The target is a phage tail protein from Gammaproteobacteria: MRHLAIGDKVFAVSSDTPLTSFERRSSGSWNEVGLIGSARSEKVGRPLDFINISCKWLRDSAFDNVDDLRKMIDVPQQVSDGQGRNLGRWTIKSISEKRSAFINNGKAMVTNLDLGLQEYRGES

The starting antibody Fv, with heavy and light chains each numbered sequentially: VH: QITLKESGPTLVKPTQTLTLTCTVSGFSVSDRGMNWIRQPPGKALEWLGVIRASAEPAYNAAFMSRLTITKDNSKNQVVLTMNNMDPVDTATYYCARGLGPDVPNSLAYWGQGTLVTVSS VL: DIQMTQSPSSLSASVGDRVTITCKASQDINYWLAWYQQKPGKAPKLLIYDAEVRATGVPDRFSGSGYGTDFTFTISSLQPEDIATYFCQQANRQPLTFGQGTKLEIK

The two are predicted to dock like this:
């Protein structure tokens, strides 16, 4: 079962790249403006959305997958959900990789991965 | 220079299995998703499915019971297999690629297409 | 599945005319829409993506607009080489779906 795709990179149990969690944060266009004795809202441009993705991968081939993701940093990608729905364009802004459960030959048997994505709205 | 070319039989009998190969140059199928689309004579285009760079396929539900898309990264080829062909499956079959990972579903690169006729 | 309905199904116009074709989606597709040109016996050619962005090498006379469910494709000044069938395609959700096409002829 497919969980998500970032560009051509698929996150799925069948690919040994399952997600643990997916979070999308959106913010409105209104700011608070302080006045003497009061506050009010001021509309500004809508902030970019963020997606946070967490993964726990249990195979040493996970290193190659993380390297593929590193090549995508700051390169716009379409993100699609498991139903094939277009979630728009996003750039990977951060990758946090934590390796653990090392065995005798120094290989990590567990990789915890956190991805930070920021919405991309083009340059037009 | 990006080129895509479909090859395979042009005549298939009802109930037989169709196998088409898309041979790609100018990029690697290990880096981009590859789509299959067909066009029955005089009718609208129908998206059949895609095989992603990861080799994960996604199929149009209308065809998924008899459709398989696979690839061979070393040959830079994508293969369409469709079982139990019927005369209504007569169409021109295309392979196609999106503009890029930011626009994967607007199809900028197409093969020339191959007409497959299904008849007795 | 998202159904794409084009109008008109065929159209005759003179060289220099402004030509307009419409496309309606059965549900909201944002601006995830492409327009293609297909000449007889040829593969489709991508003209417009994201409802309004011209693909590389596409002349300025071709344009698109729209958001949500209603989209418009325009040729500002028809040229003889524009004889073709034109169709839209939604890129919002799998399966990708196409309009039935509009056949454009020069009278």

All structures and effects here are computed predictions, assessed at the binding interface rather than measured.

Does light W32R strengthen predicted binding? No, it weakens it greatly. The CDR-L1 tryptophan lies against target N86, G88 and R89, whereas the arginine candidate cannot be placed reliably on the target. Losing a broad ring and bringing a positive charge toward target R89 probably both hurt. The starting design remains the current lead.

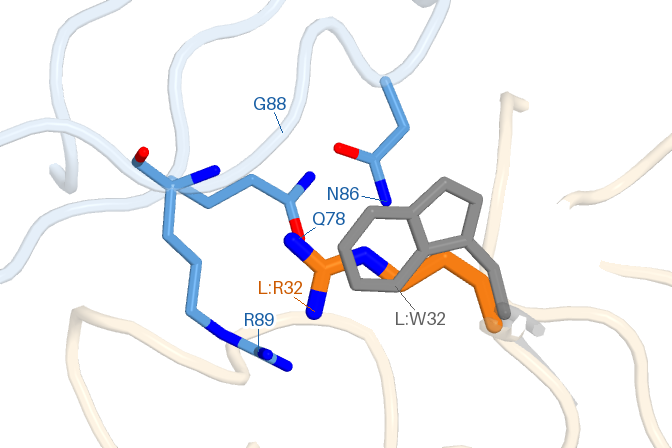
Light W32R is overlaid on the earlier pose, with the old side chain gray, the new one orange, and target Q78, N86, G88 and R89 blue. In every panel, a dashed line is a polar contact in that particular model; some don't hold up in repeat predictions, and the text doesn't count them.

True or false: would heavy R52Y cost the antibody some binding? False; predicted binding rises sharply, and this becomes the current lead. In CDR-H2, the arginine touches target V10 but sits near the similarly charged target R2. Tyrosine rests against both, plausibly replacing repulsion with packing. Heavy R32 also gains a salt bridge to target D8, and light Q94 a hydrogen bond to target R2.

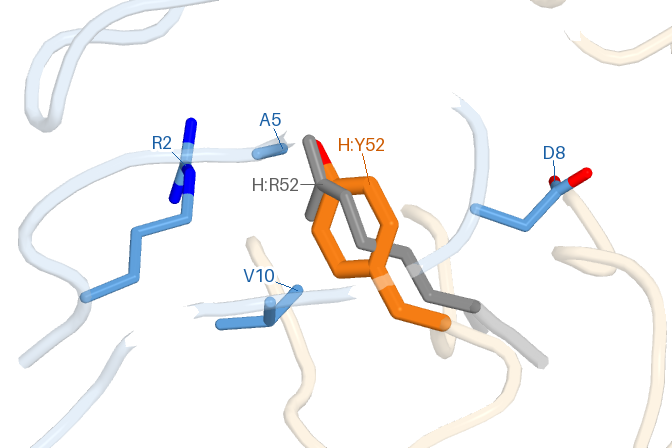
Heavy R52Y is shown with target R2, A5, D8 and V10.

Does light R93Q leave affinity intact? Yes, modelled affinity is about the same, and the current lead stays. Glutamine preserves this CDR-L3 contact with target R85 while removing a like-charge pairing, so relieving an apparent repulsion does not always pay.

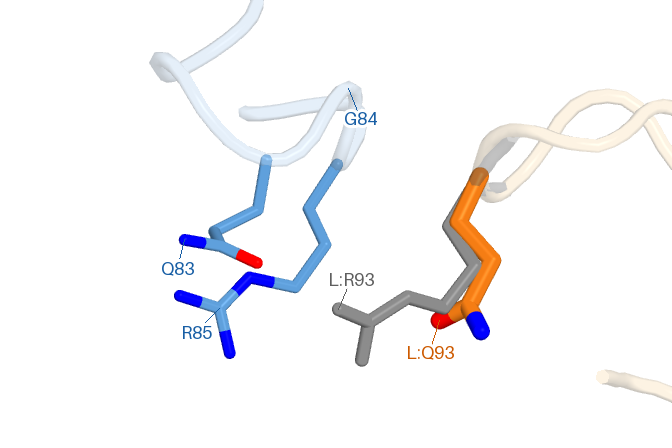
Light R93Q appears beside target Q83, G84 and R85.

Do heavy E56L, P101L and P104Q with light N92Q strengthen binding? No, it is predicted to be far weaker. Both new CDR-H3 residues reach target G7, and light Q92 keeps the backbone bond to target N86. However, heavy position 56 loses its hydrogen bond to target S14, while target D8 loses its salt bridge with heavy R32 and backbone bond with heavy A53. Replacing two prolines may loosen the loop, but no single mutation can be blamed.

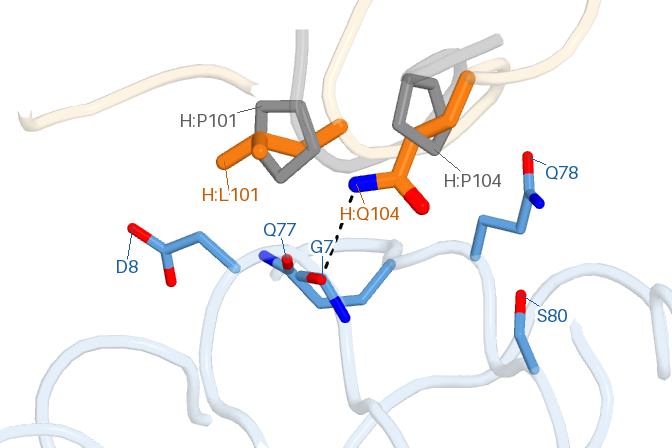
Heavy P101L and P104Q are shown with target G7, D8, Q77 and Q78.

Would heavy S54M and P101H with light D50Y and N92L cost some binding? Yes, the computed loss is large. Heavy M54 adds packing around target K9, heavy H101 hydrogen-bonds to target D8, and light L92 keeps its backbone bond. Target R89 trades its salt bridge at light position 50 for a hydrogen bond and packing, and loses its bond to heavy D102. Like the previous candidate, this one replaces heavy P101 and light N92, which casts suspicion on those changes without isolating either. Neither candidate is kept.

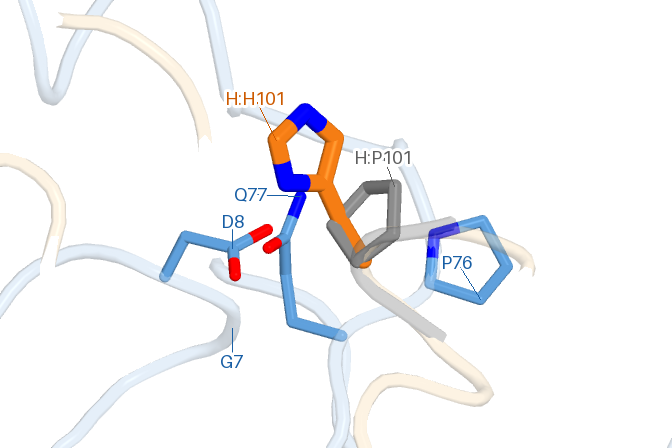
Heavy P101H appears with target G7, D8, P76 and Q77.

Do heavy D31S, S54E, D102P and N105L leave affinity intact? Yes, predicted affinity holds, and the current lead stands. Heavy E54 forms a salt bridge with target K9 but approaches the negative target D68. Heavy P102 and L105 add packing on target R89 and Q78 respectively, while heavy S31 stays peripheral. Heavy P101 loses its backbone bond to target Q78, so gains and losses may cancel.

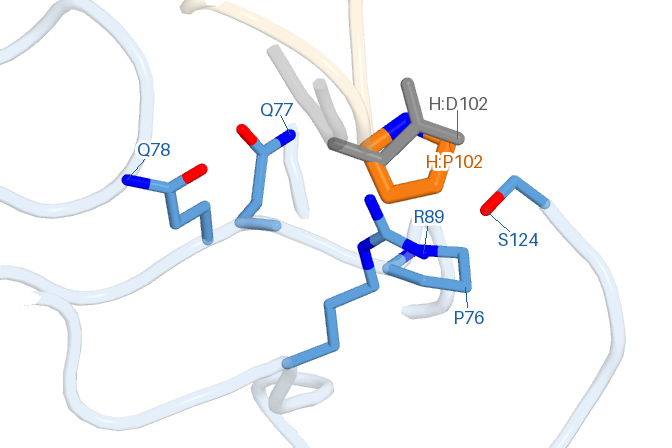
Heavy D102P is shown with target P76, Q77, Q78 and R89.

Do heavy G33Q and S54N strengthen binding? Yes, modelled binding improves, and both join the current lead. Glycine in CDR-H1 offers only a backbone bond to target D8; glutamine adds hydrogen bonds to that residue and the backbone of target G7. Where serine only grazes the surface, asparagine meets target K9 and V10 and bonds to the latter's backbone. Longer polar side chains seem useful here, though either mutation could supply the gain.

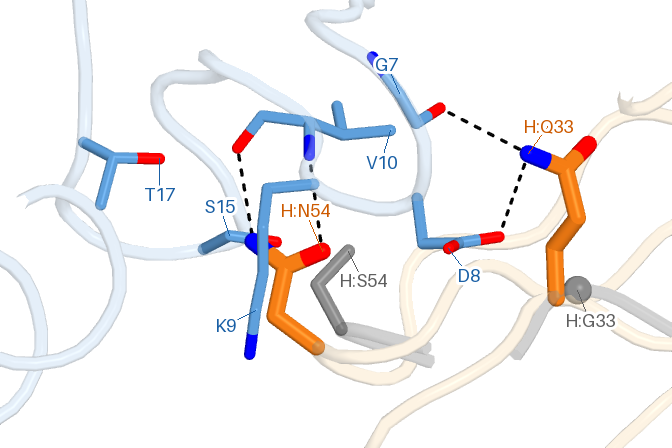
Heavy G33Q and S54N appear with target G7, D8, K9 and V10.

True or false: would heavy Q33A, E56F and G100S with light R93N cost binding? False; predicted binding is retained, with no change of lead. Alanine gives up glutamine's side-chain hydrogen bonds, while phenylalanine exchanges bonds to target S14 and S15 for packing across target M1, R2, V10 and A12. These changes may offset each other. Heavy S100 makes no lasting contact, and light N93 still touches target R85.

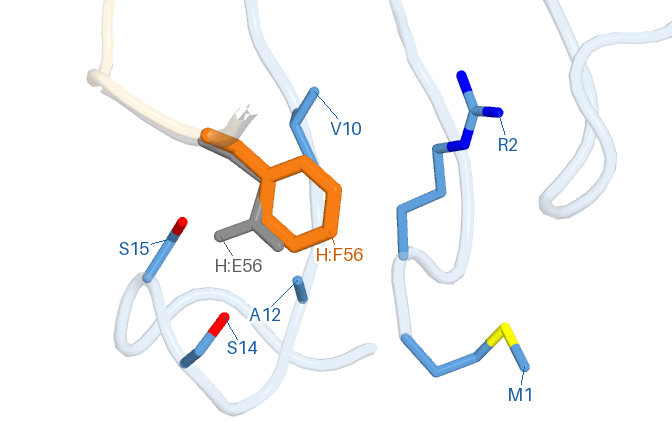
Heavy E56F is shown with target M1, R2, V10 and A12.

Do heavy R32T and E56D leave affinity intact? Yes, computed affinity hardly moves, and neither is adopted. Threonine loses the salt bridge to target D8, and the shorter aspartate keeps only the bond to target S14. Heavy Q33 and A53 also lose hydrogen bonds. New contacts from heavy N54 and P101 do not clearly explain this tolerance.

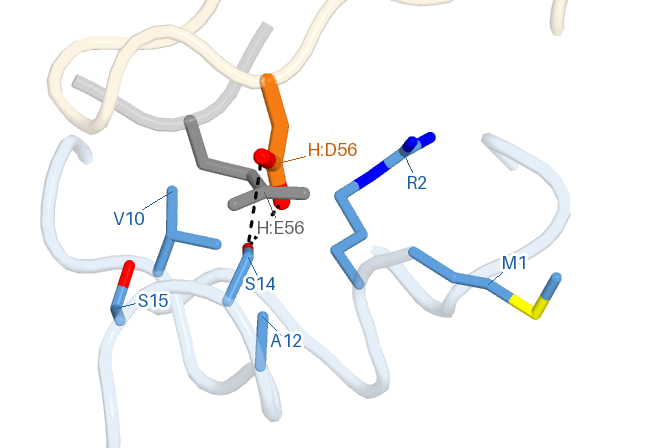
Heavy E56D appears beside target V10, S14 and S15.

Does heavy D102E strengthen binding? No, it is predicted to stay about the same, so aspartate remains. Both acids rest on target P76 and bond to target R89 through their own backbone, which needs no extra side-chain length.

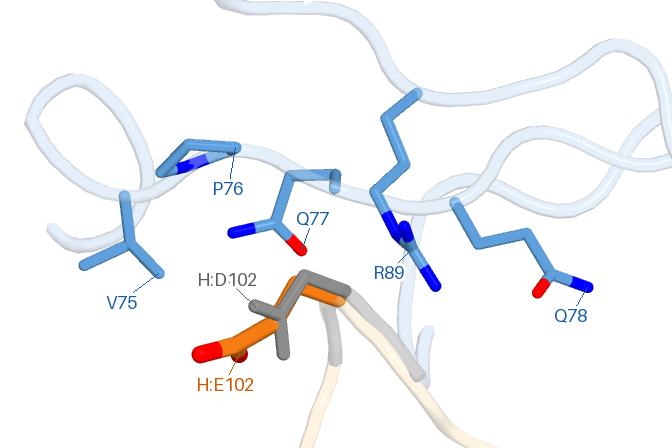
Heavy D102E is shown with target V75, P76 and R89.

Would heavy A53K, E56F, P104V and L107F cost some binding? No, predicted binding increases, and all four enter the current lead. Lysine keeps alanine's contacts with target D8, adds packing on target K9 and reaches target D68 for a salt bridge. Phenylalanine again trades hydrogen bonds for broader packing. Valine retains proline's contact with target Q78, adds a backbone bond to it and touches target G7. Heavy F107 has no stable target contact. Several changes could contribute, and this candidate cannot separate them.

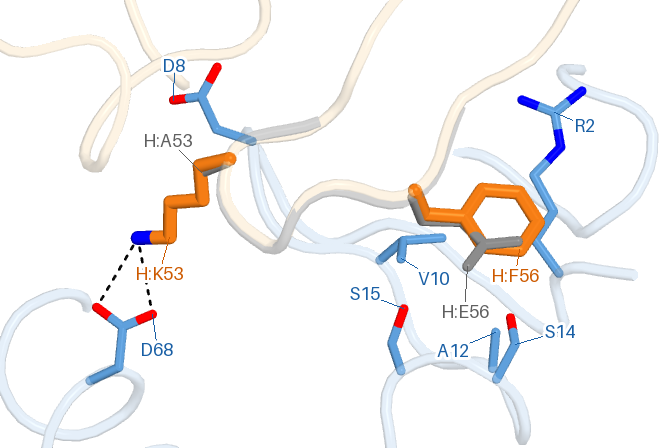
Heavy E56F and A53K appear with target R2, D8, V10, A12 and D68.

Does heavy D31S alone leave affinity intact? Yes, expected affinity is essentially unchanged, as is the current lead. Either residue merely brushes target D8, so little seems to be at stake.

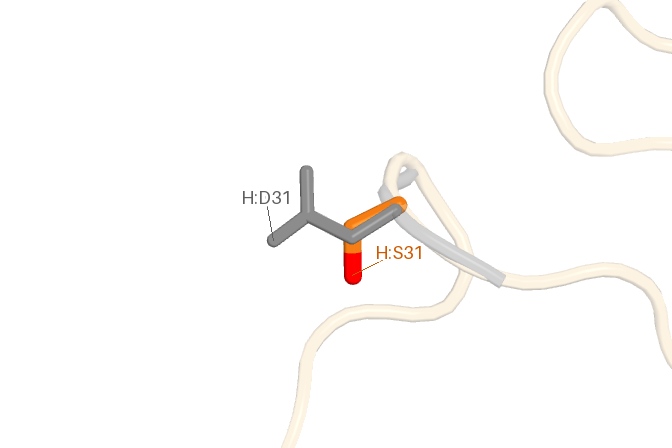
Heavy D31S is shown with no target residue near enough to draw.

Does heavy K53D strengthen binding? No, modelled binding weakens, so lysine stays. Aspartate swaps the salt bridge with target D68 for one with target K9. Meanwhile, heavy Q33 loses its side-chain bond and packing with target D8, and heavy Y52 loses contact with target A5. A new salt bridge apparently need not make up for an old one when neighbouring contacts suffer.

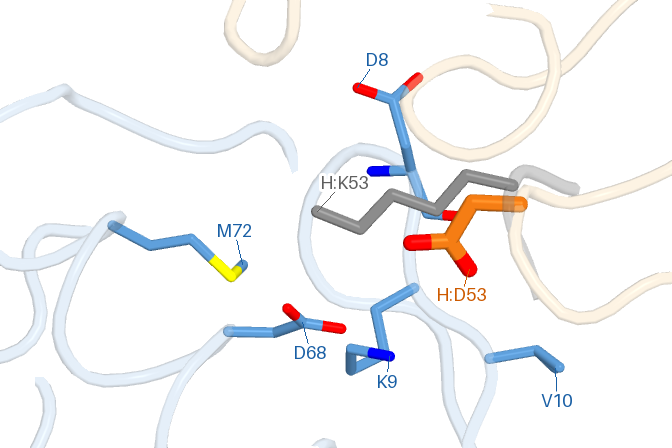
Heavy K53D appears with target D8, K9 and D68.

True or false: would heavy Q33L with light D50S cost binding? False; predicted binding is retained, though neither is carried forward. Leucine keeps the packing and backbone bond at target D8 without glutamine's side-chain bonds. Serine abandons the salt bridge to target R89, and light W32 loses contact with that arginine too. Heavy D102 may compensate, replacing its backbone bond to target R89 with a salt bridge and packing.

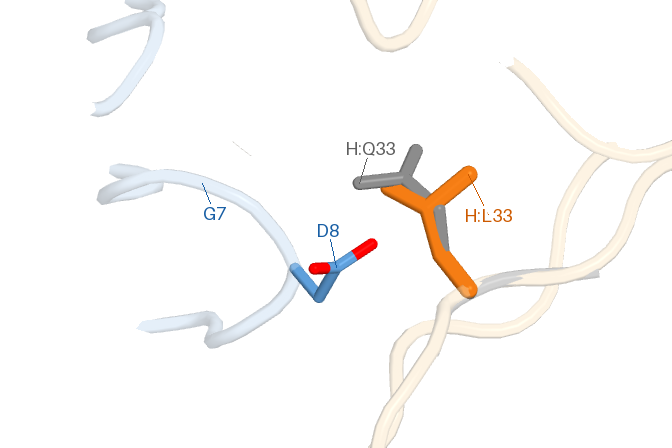
Heavy Q33L is shown beside target G7 and D8.

The best design carries heavy G33Q, R52Y, A53K, S54N, E56F, P104V and L107F, and is predicted to bind far better than the start: VH: QITLKESGPTLVKPTQTLTLTCTVSGFSVSDRQMNWIRQPPGKALEWLGVIYKNAFPAYNAAFMSRLTITKDNSKNQVVLTMNNMDPVDTATYYCARGLGPDVVNSFAYWGQGTLVTVSS VL: DIQMTQSPSSLSASVGDRVTITCKASQDINYWLAWYQQKPGKAPKLLIYDAEVRATGVPDRFSGSGYGTDFTFTISSLQPEDIATYFCQQANRQPLTFGQGTKLEIK

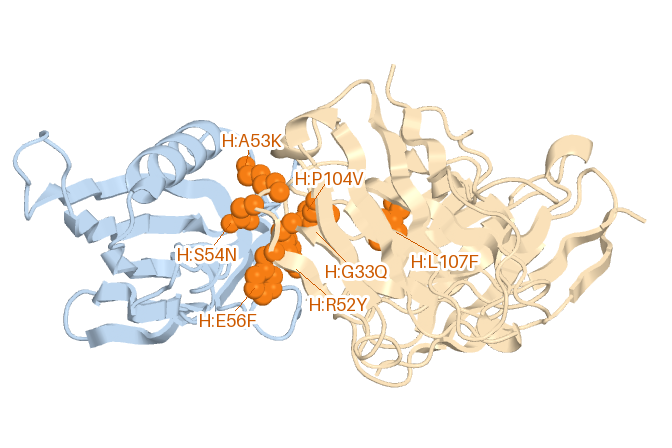
The whole final complex shows the target in pale blue, the antibody in pale orange, and side chains that differ from the start as orange spheres.

What, then, does this target want? The predictions most clearly favor aromatic rings over arginine at light 32, against target N86, G88 and R89, and at heavy 52, beside target R2 and V10. At heavy 53 they prefer a lysine reaching target D68 to an aspartate. With support only from grouped mutations, they also favor glutamine at heavy 33 and asparagine at heavy 54 for hydrogen bonds along target G7 to V10, and phenylalanine at heavy 56 and valine at heavy 104 for packing.

Backbone bonds from CDR-H3 to target P76 and Q78, and from CDR-L3 to target G84 and N86, complete the interface, while heavy 31, heavy 102 and light 93 tolerate the substitutions tried. The predictions argue for caution in replacing heavy P101 and light N92 together, and against assuming that more contacts mean tighter binding.